The target was a polyketide synthase from Streptomycetaceae, possibly a single domain of it.

Target sequence: MSTDSLTTLRGELATMSGDEAIVLIEDKVAELAAAVLHTSVDRIDRTSRLDLLGIDSLMFLELSTALHRHLGCDIPTLELMGAAHLPDIAKRALHRIQRPGSPDPTTTVAVPERSEHA

Starting binder: SELERLFYKLIKINPENEDIINIILDYARKIIALVFEHDDEVLDRIVDKLIPVLRKFVREAENGEVKEEDFYILAWFFKNTLRIIERYIEENQ

Modelled complex:
């Protein structure tokens, strides 16, 4: 995994309000979902449940892999299946991106810090 | 098989959910039987993708991070995958 693109994404997110950050991540998640479904992002109803969009078990696995590859967040396939819709996934992804130590190769960084070092 | 080994490990870790785990294992055994019966690279790749999903679930269960409802989600995952494989076989073999 390229740490350069993750560093860029995290730097970009750090300059945004929470509302701006969630919109950015939701757009990226929608693009990935559209790719998995082989459709355009414009045709994705973001308020719909993912299974109603036609995402099956193997597509959830593909989406989990895509989120890891493109956003560096490690959301288990089964957690994605339990999510309500794309905005819910975006919130989960943003939490993972902003909290170091989850999918990062340096998994030993989970130290409880009071100061936000990000 | 690696899938069966992981399910037996899961029962050992979480015996209070043994009944649902055995139902899921039953789905996995049906998947394995179909893949063995049909010498098909696509089916082999599907099974290869299932192993990491279950391995991660077992790791989470070892860490006490799995809830009862997660077993029903895992059941749906394996049941839905079995149906995908059955459809693939019907359409291609």
């Amino acid at each position: 995994m390229s740490t350069d693109s993750l560093t860029t994404l995290r730097g970009e997110l750090a300059t945004m309000s929470g509302d701006e950050a969630i919109v950015l991540i939701e757009d990226k998640v929608a693009e990935l979902a559209a790719a998995v479904l082989h459709t355009s992002v414009d045709r994705i109803d973001r308020t719909s449940r993912l299974d109603l969009l036609g995402i099956d078990s193997l597509m959830f696995l593909e989406l989990s892999t895509a989120l890891h590859r493109h956003l560096g967040c490690d959301i288990p396939t089964l957690e994605l299946m339990g999510a309500a819709h794309l905005p819910d996934i975006a919130k989960r992804a943003l939490h993972r991106i902003q909290r170091p130590g989850s999918p990062d190769p340096t998994t030993t960084v989970a130290v409880p810090e009071r100061s936000e070092h990000a | 098989s690696e899938l069966e080994r992981l399910f037996y490990k899961l029962i050992k870790i979480n015996p209070e959910n043994e009944d649902i785990i055995n139902i899921i294992l039953d789905y996995a055994r049906k998947i394995i039987a179909l893949v063995f019966e049909h010498d098909d690279e696509v089916l082999d790749r599907i099974v290869d993708k299932l192993i990491p999903v279950l391995r991660k679930f077992v790791r989470e269960a070892e860490n006490g991070e799995v809830k009862e409802e997660d077993f029903y989600i895992l059941a749906w995952f394996f049941k839905n995958t079995l149906r995908i494989i059955e459809r693939y076989i019907e359409e291609n073999q």

Every structure and outcome here came from computation, so better and worse refer to predictions, not measured affinities.

## Trial 1

We began with K49M + I73P + L74R + I84P. The binder's Lys49 lay against target Leu61, Ile73 against target Leu78 and Met81, Leu74 against target Leu78, and Ile84 against target Asp56 and Leu58.

The variant ranked far below the starting design, with no reliable placement on the target. Proline lacks a backbone NH, so two of them may have distorted the binder's fourth helix.

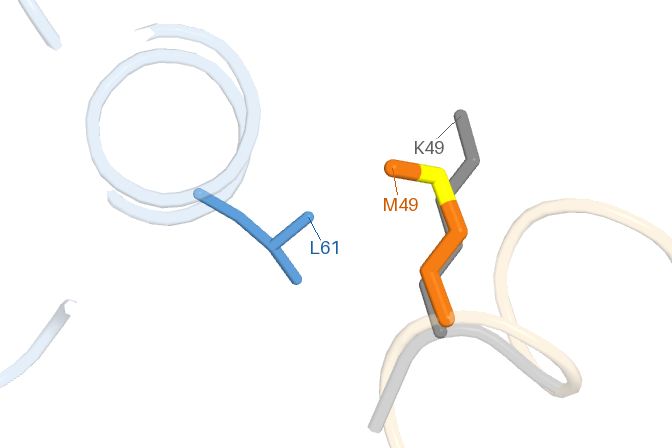
K49M overlaid on the earlier pose near target Leu61, with the old side chain gray, the new orange and the target blue. Each close-up shows one of several predicted models, with close polar atoms joined by dashes; the text goes by what most predictions agree on, which may be fewer bonds.

## Trial 2

Next came K49Y + I73Y + F77Y + N80H. Besides Lys49 and Ile73, this replaced Phe77, which contacted target Ser57, Leu78 and Met81, and Asn80, which hydrogen-bonded to target Ser57.

The binder was predicted to bind far more weakly, and its position was uncertain. Three tyrosines and a histidine may have crowded the interface.

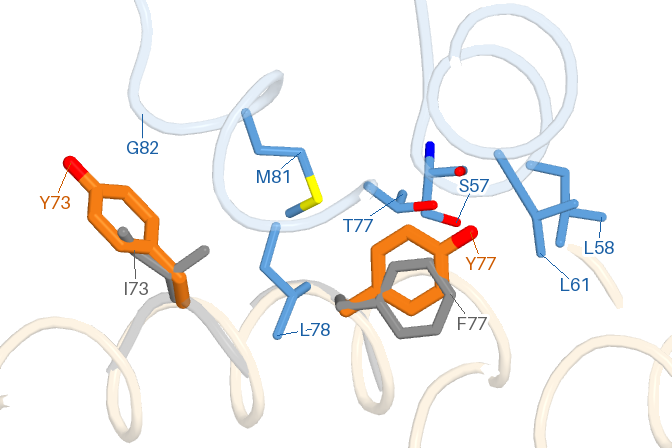
F77Y and I73Y overlaid on the earlier pose, near target Ser57, Leu78 and Met81.

## Trial 3

W76A + N80Q altered two binder neighbors of target Ser57: Trp76, which also covered target Met81, and the hydrogen-bonding Asn80.

The pair was expected to reduce affinity sharply, and no dependable complex emerged. Glutamine keeps asparagine's amide, so losing tryptophan's broad ring seemed the likelier cause.

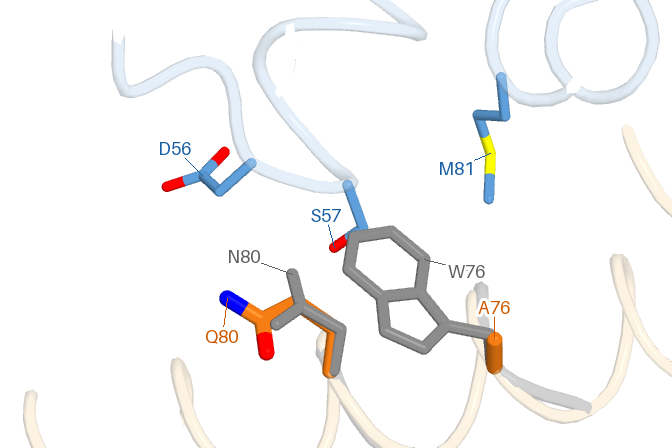
W76A and N80Q overlaid on the earlier pose, beside target Asp56, Ser57 and Met81.

## Trial 4

L74F + F77Y + N80G + I84V ran along the fourth helix, from Leu74 and Phe77 on target Leu78 to Asn80 on target Ser57 and Ile84 on target Asp56 and Leu58.

This scored far below the running best, still the starting design, and the docking was unresolved. Glycine removes the hydrogen-bonding amide and loosens helices, but any of the four could have contributed.

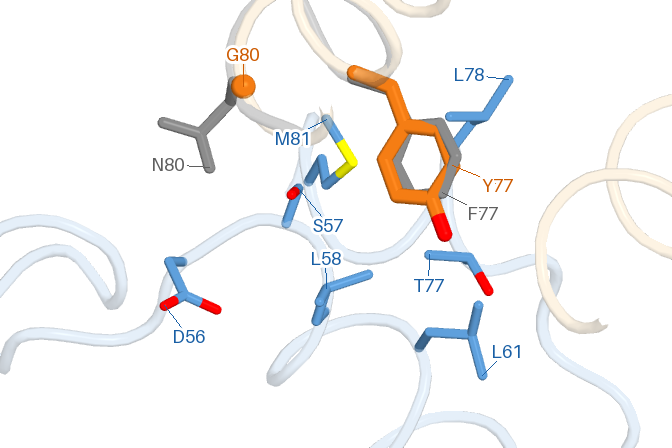
F77Y and N80G overlaid on the earlier pose, near target Asp56, Ser57, Leu78 and Met81.

## Trial 5

Now take I46N + F77G. Ile46, in the binder's third helix, rested on target Leu58, while Phe77 spanned target Ser57, Leu78 and Met81.

Predicted binding was much weaker, without a trustworthy pose. Both changes took away hydrophobic surface, probably leaving the target's leucines poorly covered.

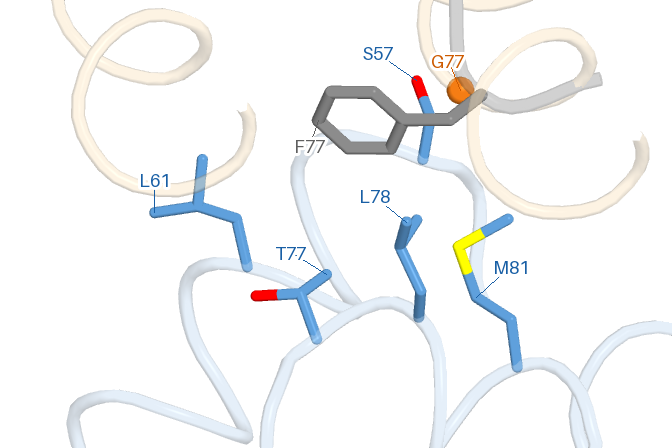
F77G overlaid on the earlier pose, facing target Ser57, Leu61, Leu78 and Met81.

## Trial 6

In I73V + T81V, the isoleucine had touched target Leu78 and Met81. The threonine had hydrogen-bonded to target Ser57 through both backbone and side chain.

The design ranked far lower and could not be placed reliably. Valine matches threonine's shape but lacks its hydroxyl, so a lost hydrogen bond was a plausible cause, as was the shorter reach at position 73.

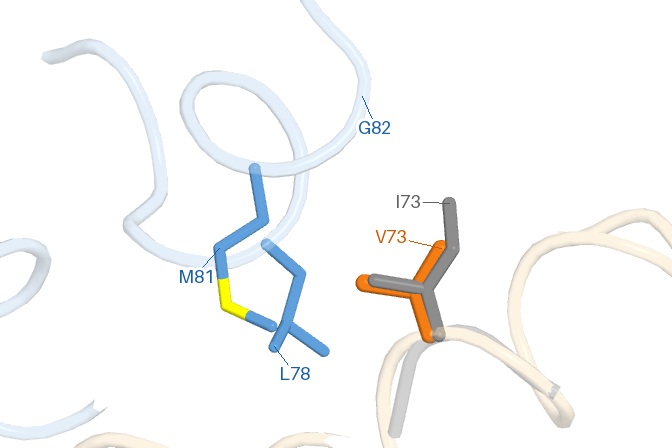
I73V overlaid on the earlier pose, near target Leu78, Met81 and Gly82.

## Trial 7

K49E + K56Q + L74V + F77Y replaced Lys49 on target Leu61, and Leu74 and Phe77 on target Leu78. It also replaced Lys56, which touched target Pro76 and formed a salt bridge with target Asp74.

These changes were expected to reduce affinity greatly, and the arrangement was uncertain. Removing two positive charges may have suited this acidic target poorly, and tyrosine's hydroxyl may have been unwelcome among nonpolar side chains.

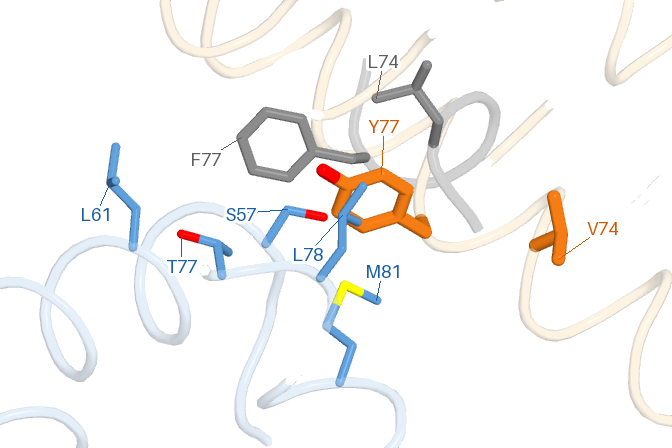
F77Y and L74V with target Ser57, Leu61, Thr77, Leu78 and Met81.

## Trial 8

V53Y + E60Y concerned the third helix. Val53 sat against target Leu61 and Leu78, whereas Glu60 only grazed target Pro76.

The result scored far below the running best, with no convincing pose. A tyrosine may not have fitted the space valine occupied, though neither change was tested alone.

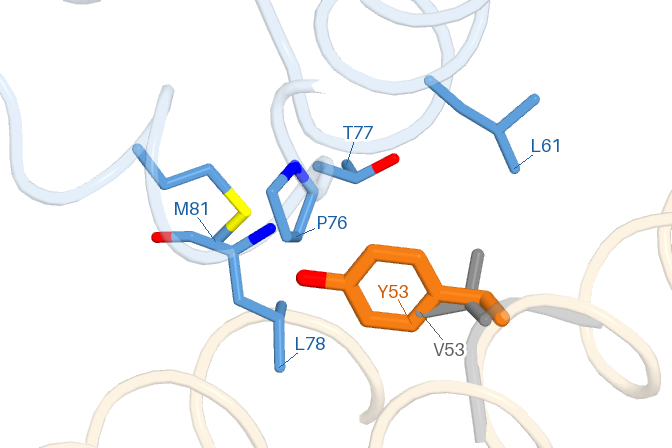
V53Y overlaid on the earlier pose, near target Leu61, Pro76 and Leu78.

## Trial 9

With I46F + K49N + I73L + F77R, we revisited Ile46 on target Leu58, Lys49 on target Leu61, and Ile73 and Phe77 on target Leu78 and Met81.

The variant was predicted to bind much more weakly and found no settled position. One suspect was arginine, whose charge is costly to bury against leucine and methionine.

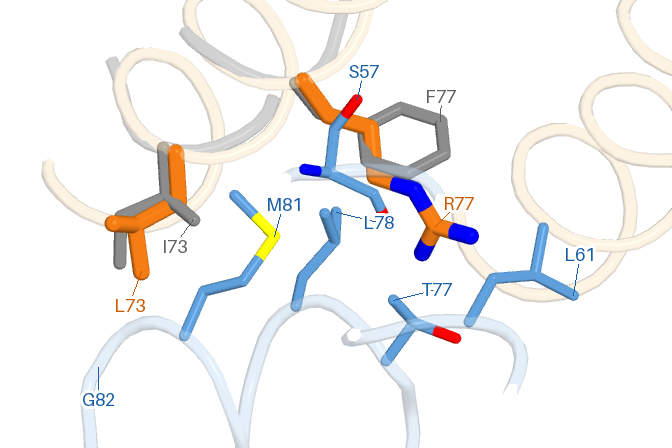
F77R and I73L overlaid on the earlier pose, near target Leu61, Leu78 and Met81.

## Trial 10

K12R + R59E changed one residue in the first helix and one in the third. Neither Lys12 nor Arg59 had steady contact with the target.

The variant ranked higher and became the running best, so both changes were carried forward. The new residues made no lasting target contact either, leaving the gain unexplained by their contacts. An effect on the binder's own fold was possible.

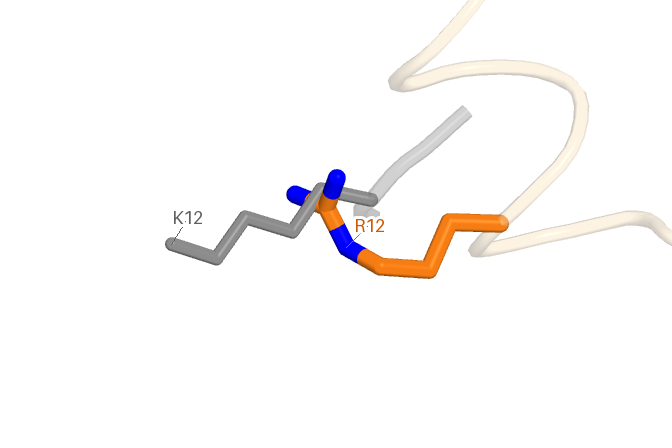
K12R, with no target residue close enough to be drawn.

## Trial 11

N14S + N80Q paired a loop residue that had no steady target contact with Asn80, the hydrogen-bond partner of target Ser57.

It ranked about level with the running best and was not kept. Gln80 retained the bond to the target's Ser57 backbone, lost the other bond and contacted target Asp56. Binder Trp76 traded target Asp56 and Ser57 for Asp51, binder Phe77 gained target Thr77, and binder Ile73 lost target Met81. These exchanges may have roughly cancelled.

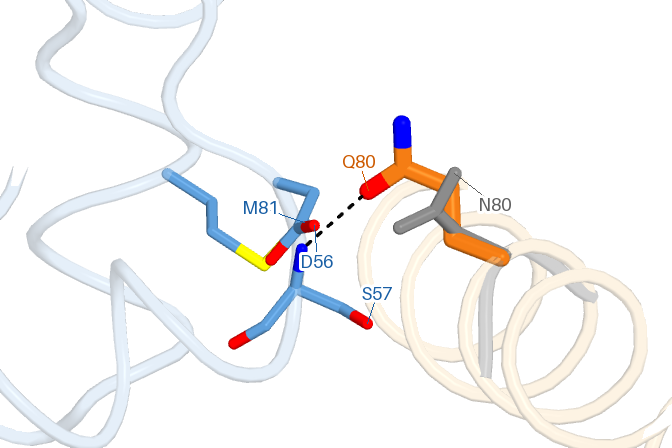
N80Q with target Asp56, Ser57 and Met81, the old binder laid onto the new pose.

## Trial 12

Then came F77D + T81V. In the running best, Phe77 touched target Ser57, Leu61, Leu78 and Met81, and Thr81 hydrogen-bonded to target Ser57.

A large reduction in affinity was expected, and no reliable complex formed. Aspartate offered a charge to a greasy patch, while valine withdrew a hydroxyl from a polar partner. Either mismatch could have been responsible.

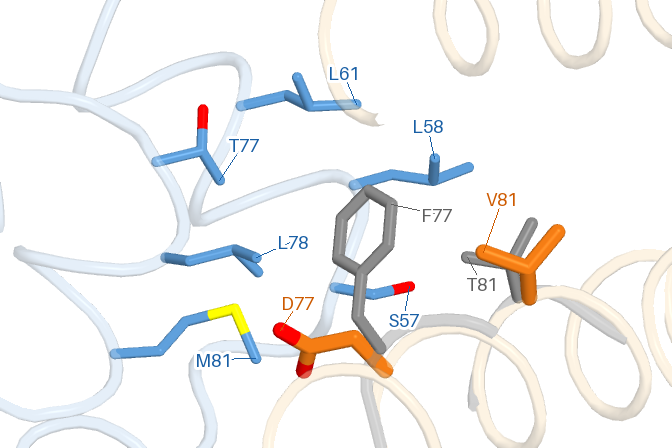
F77D and T81V overlaid on the earlier pose, near target Ser57, Leu58, Leu78 and Met81.

## Trial 13

I73F + W76Y replaced Ile73, on target Leu78 and Met81, and Trp76, which now lay across target Asp56, Ser57, Phe60 and Met81.

The pair scored far below the running best, its docking undetermined. Tyrosine may have covered too little of tryptophan's footprint, or phenylalanine may have been too bulky.

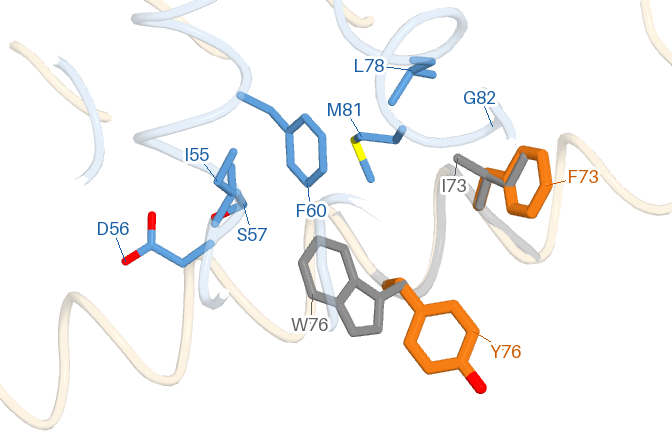
W76Y and I73F overlaid on the earlier pose, near target Ser57, Phe60, Leu78 and Met81.

## Trial 14

N17Y + W76K combined a loop position lacking steady target contact with that same tryptophan and its four target neighbors.

The design ranked far lower, and the pose shifted. Tyr17 made no steady contact. Lys76 touched target Met81 and formed a salt bridge with target Asp51, but approached the like-charged target Arg49. Binder Ile73 also lost target Met81. The salt bridge apparently could not make up for the missing ring and nearby repulsion.

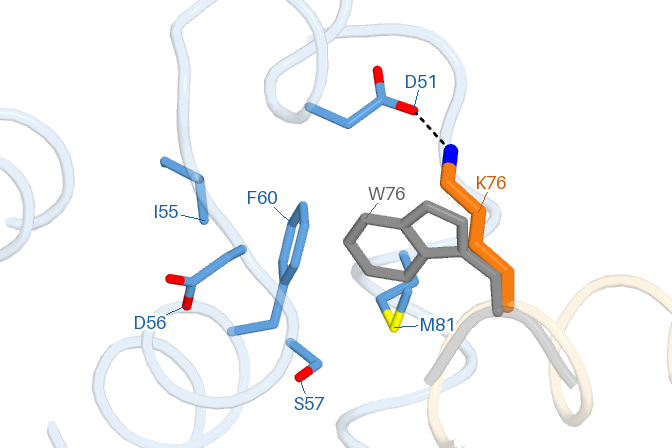
W76K with target Asp51, Asp56, Ser57, Phe60 and Met81.

## Trial 15

In K49R + E60K, Lys49 had rested on target Leu61, and Glu60 had just brushed target Pro76.

The binder was predicted to bind far more weakly, with no credible placement. The old contacts did not explain so large a drop from one conservative swap and one peripheral charge reversal.

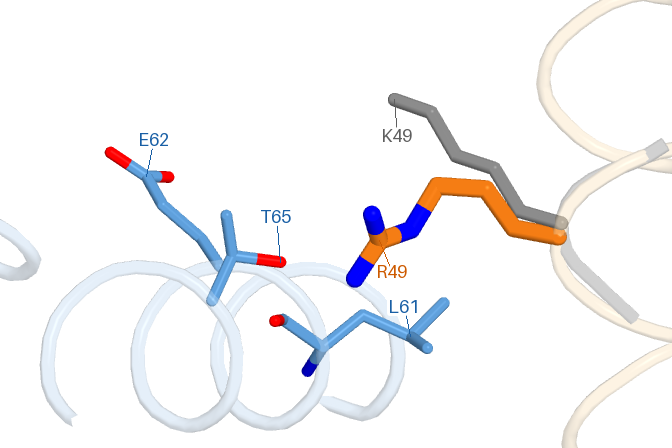
K49R overlaid on the earlier pose, near target Leu61, Glu62 and Thr65.

## Trial 16

V53Y + I84H replaced Val53, against target Leu61 and Leu78, and Ile84, against target Asp56 and Leu58.

This scored far below the running best, again without a dependable pose. Both variants containing Tyr53 had now fared badly, consistent with a tight space there, although histidine may also have been a poor partner for target Leu58.

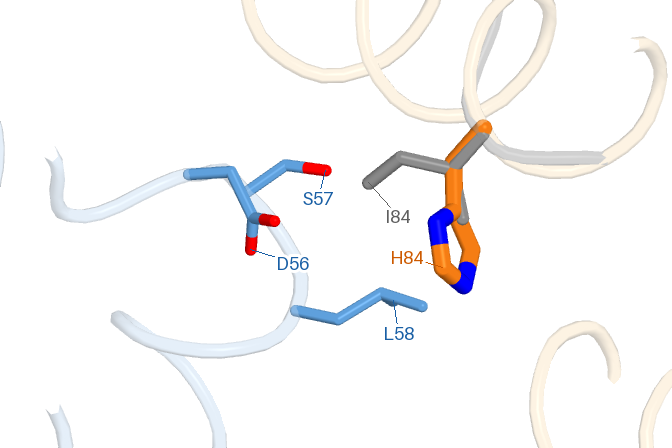
I84H overlaid on the earlier pose, near target Asp56, Ser57 and Leu58.

## Trial 17

Consider V47L + Y72K + L74A + N80Q. Val47 and Tyr72 had no steady target contact, Leu74 touched target Leu78, and Asn80 hydrogen-bonded to target Ser57.

The combination was expected to enhance affinity and became the running best. Leu47 and Lys72 made no lasting target contact, and Ala74 only skimmed target Leu78. Gln80 and its neighbors rearranged as in trial 11, but binder Ile73 also gained target Gly82. Since N80Q had brought no gain alongside N14S, the other changes may have helped the helices settle, though none was isolated.

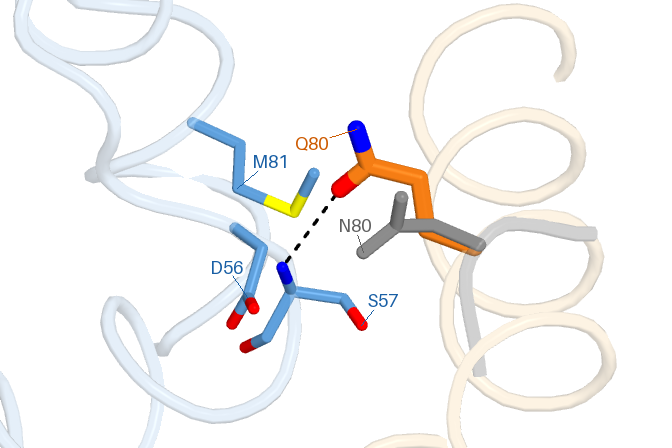
N80Q with target Asp56, Ser57 and Met81.

## The design and the target

The best design overall carried K12R + V47L + R59E + Y72K + L74A + N80Q. It ranked far above the start, with a confidently predicted interface.

Final binder: SELERLFYKLIRINPENEDIINIILDYARKIIALVFEHDDEVLDRILDKLIPVLRKFVEEAENGEVKEEDFKIAAWFFKQTLRIIERYIEENQ

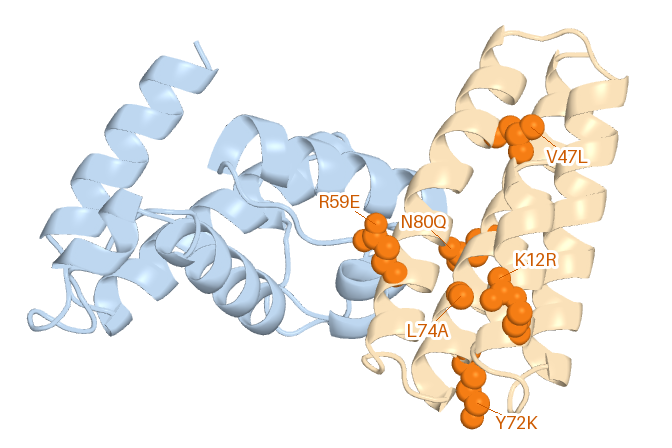
The final complex, with the target pale blue, the binder pale orange and the changed side chains as orange spheres.

So what did this target want? Changes always came in groups, so the lessons are inferences. The predictions favored nonpolar cover from the binder's third and fourth helices: Ile46 and Ile84 on target Leu58, a compact Val53 between target Leu61 and Leu78, Phe57 and Ile73 on target Leu78, and the large rings of Trp76 and Phe77 on target Met81. Position 74 could be as small as alanine.

At target Ser57, they favored hydrogen-bonding partners, Thr81 and an amide at position 80. At the rim, they favored keeping Lys49 and Lys56 against target Leu61 and Pro76. Binder Glu60 stayed despite lying near the like-charged target Glu79.

The predictions disfavored variants with prolines or glycines in the fourth helix, bulky rings at 53 or 73, valine at 81, or any tested replacement for Trp76 or Phe77.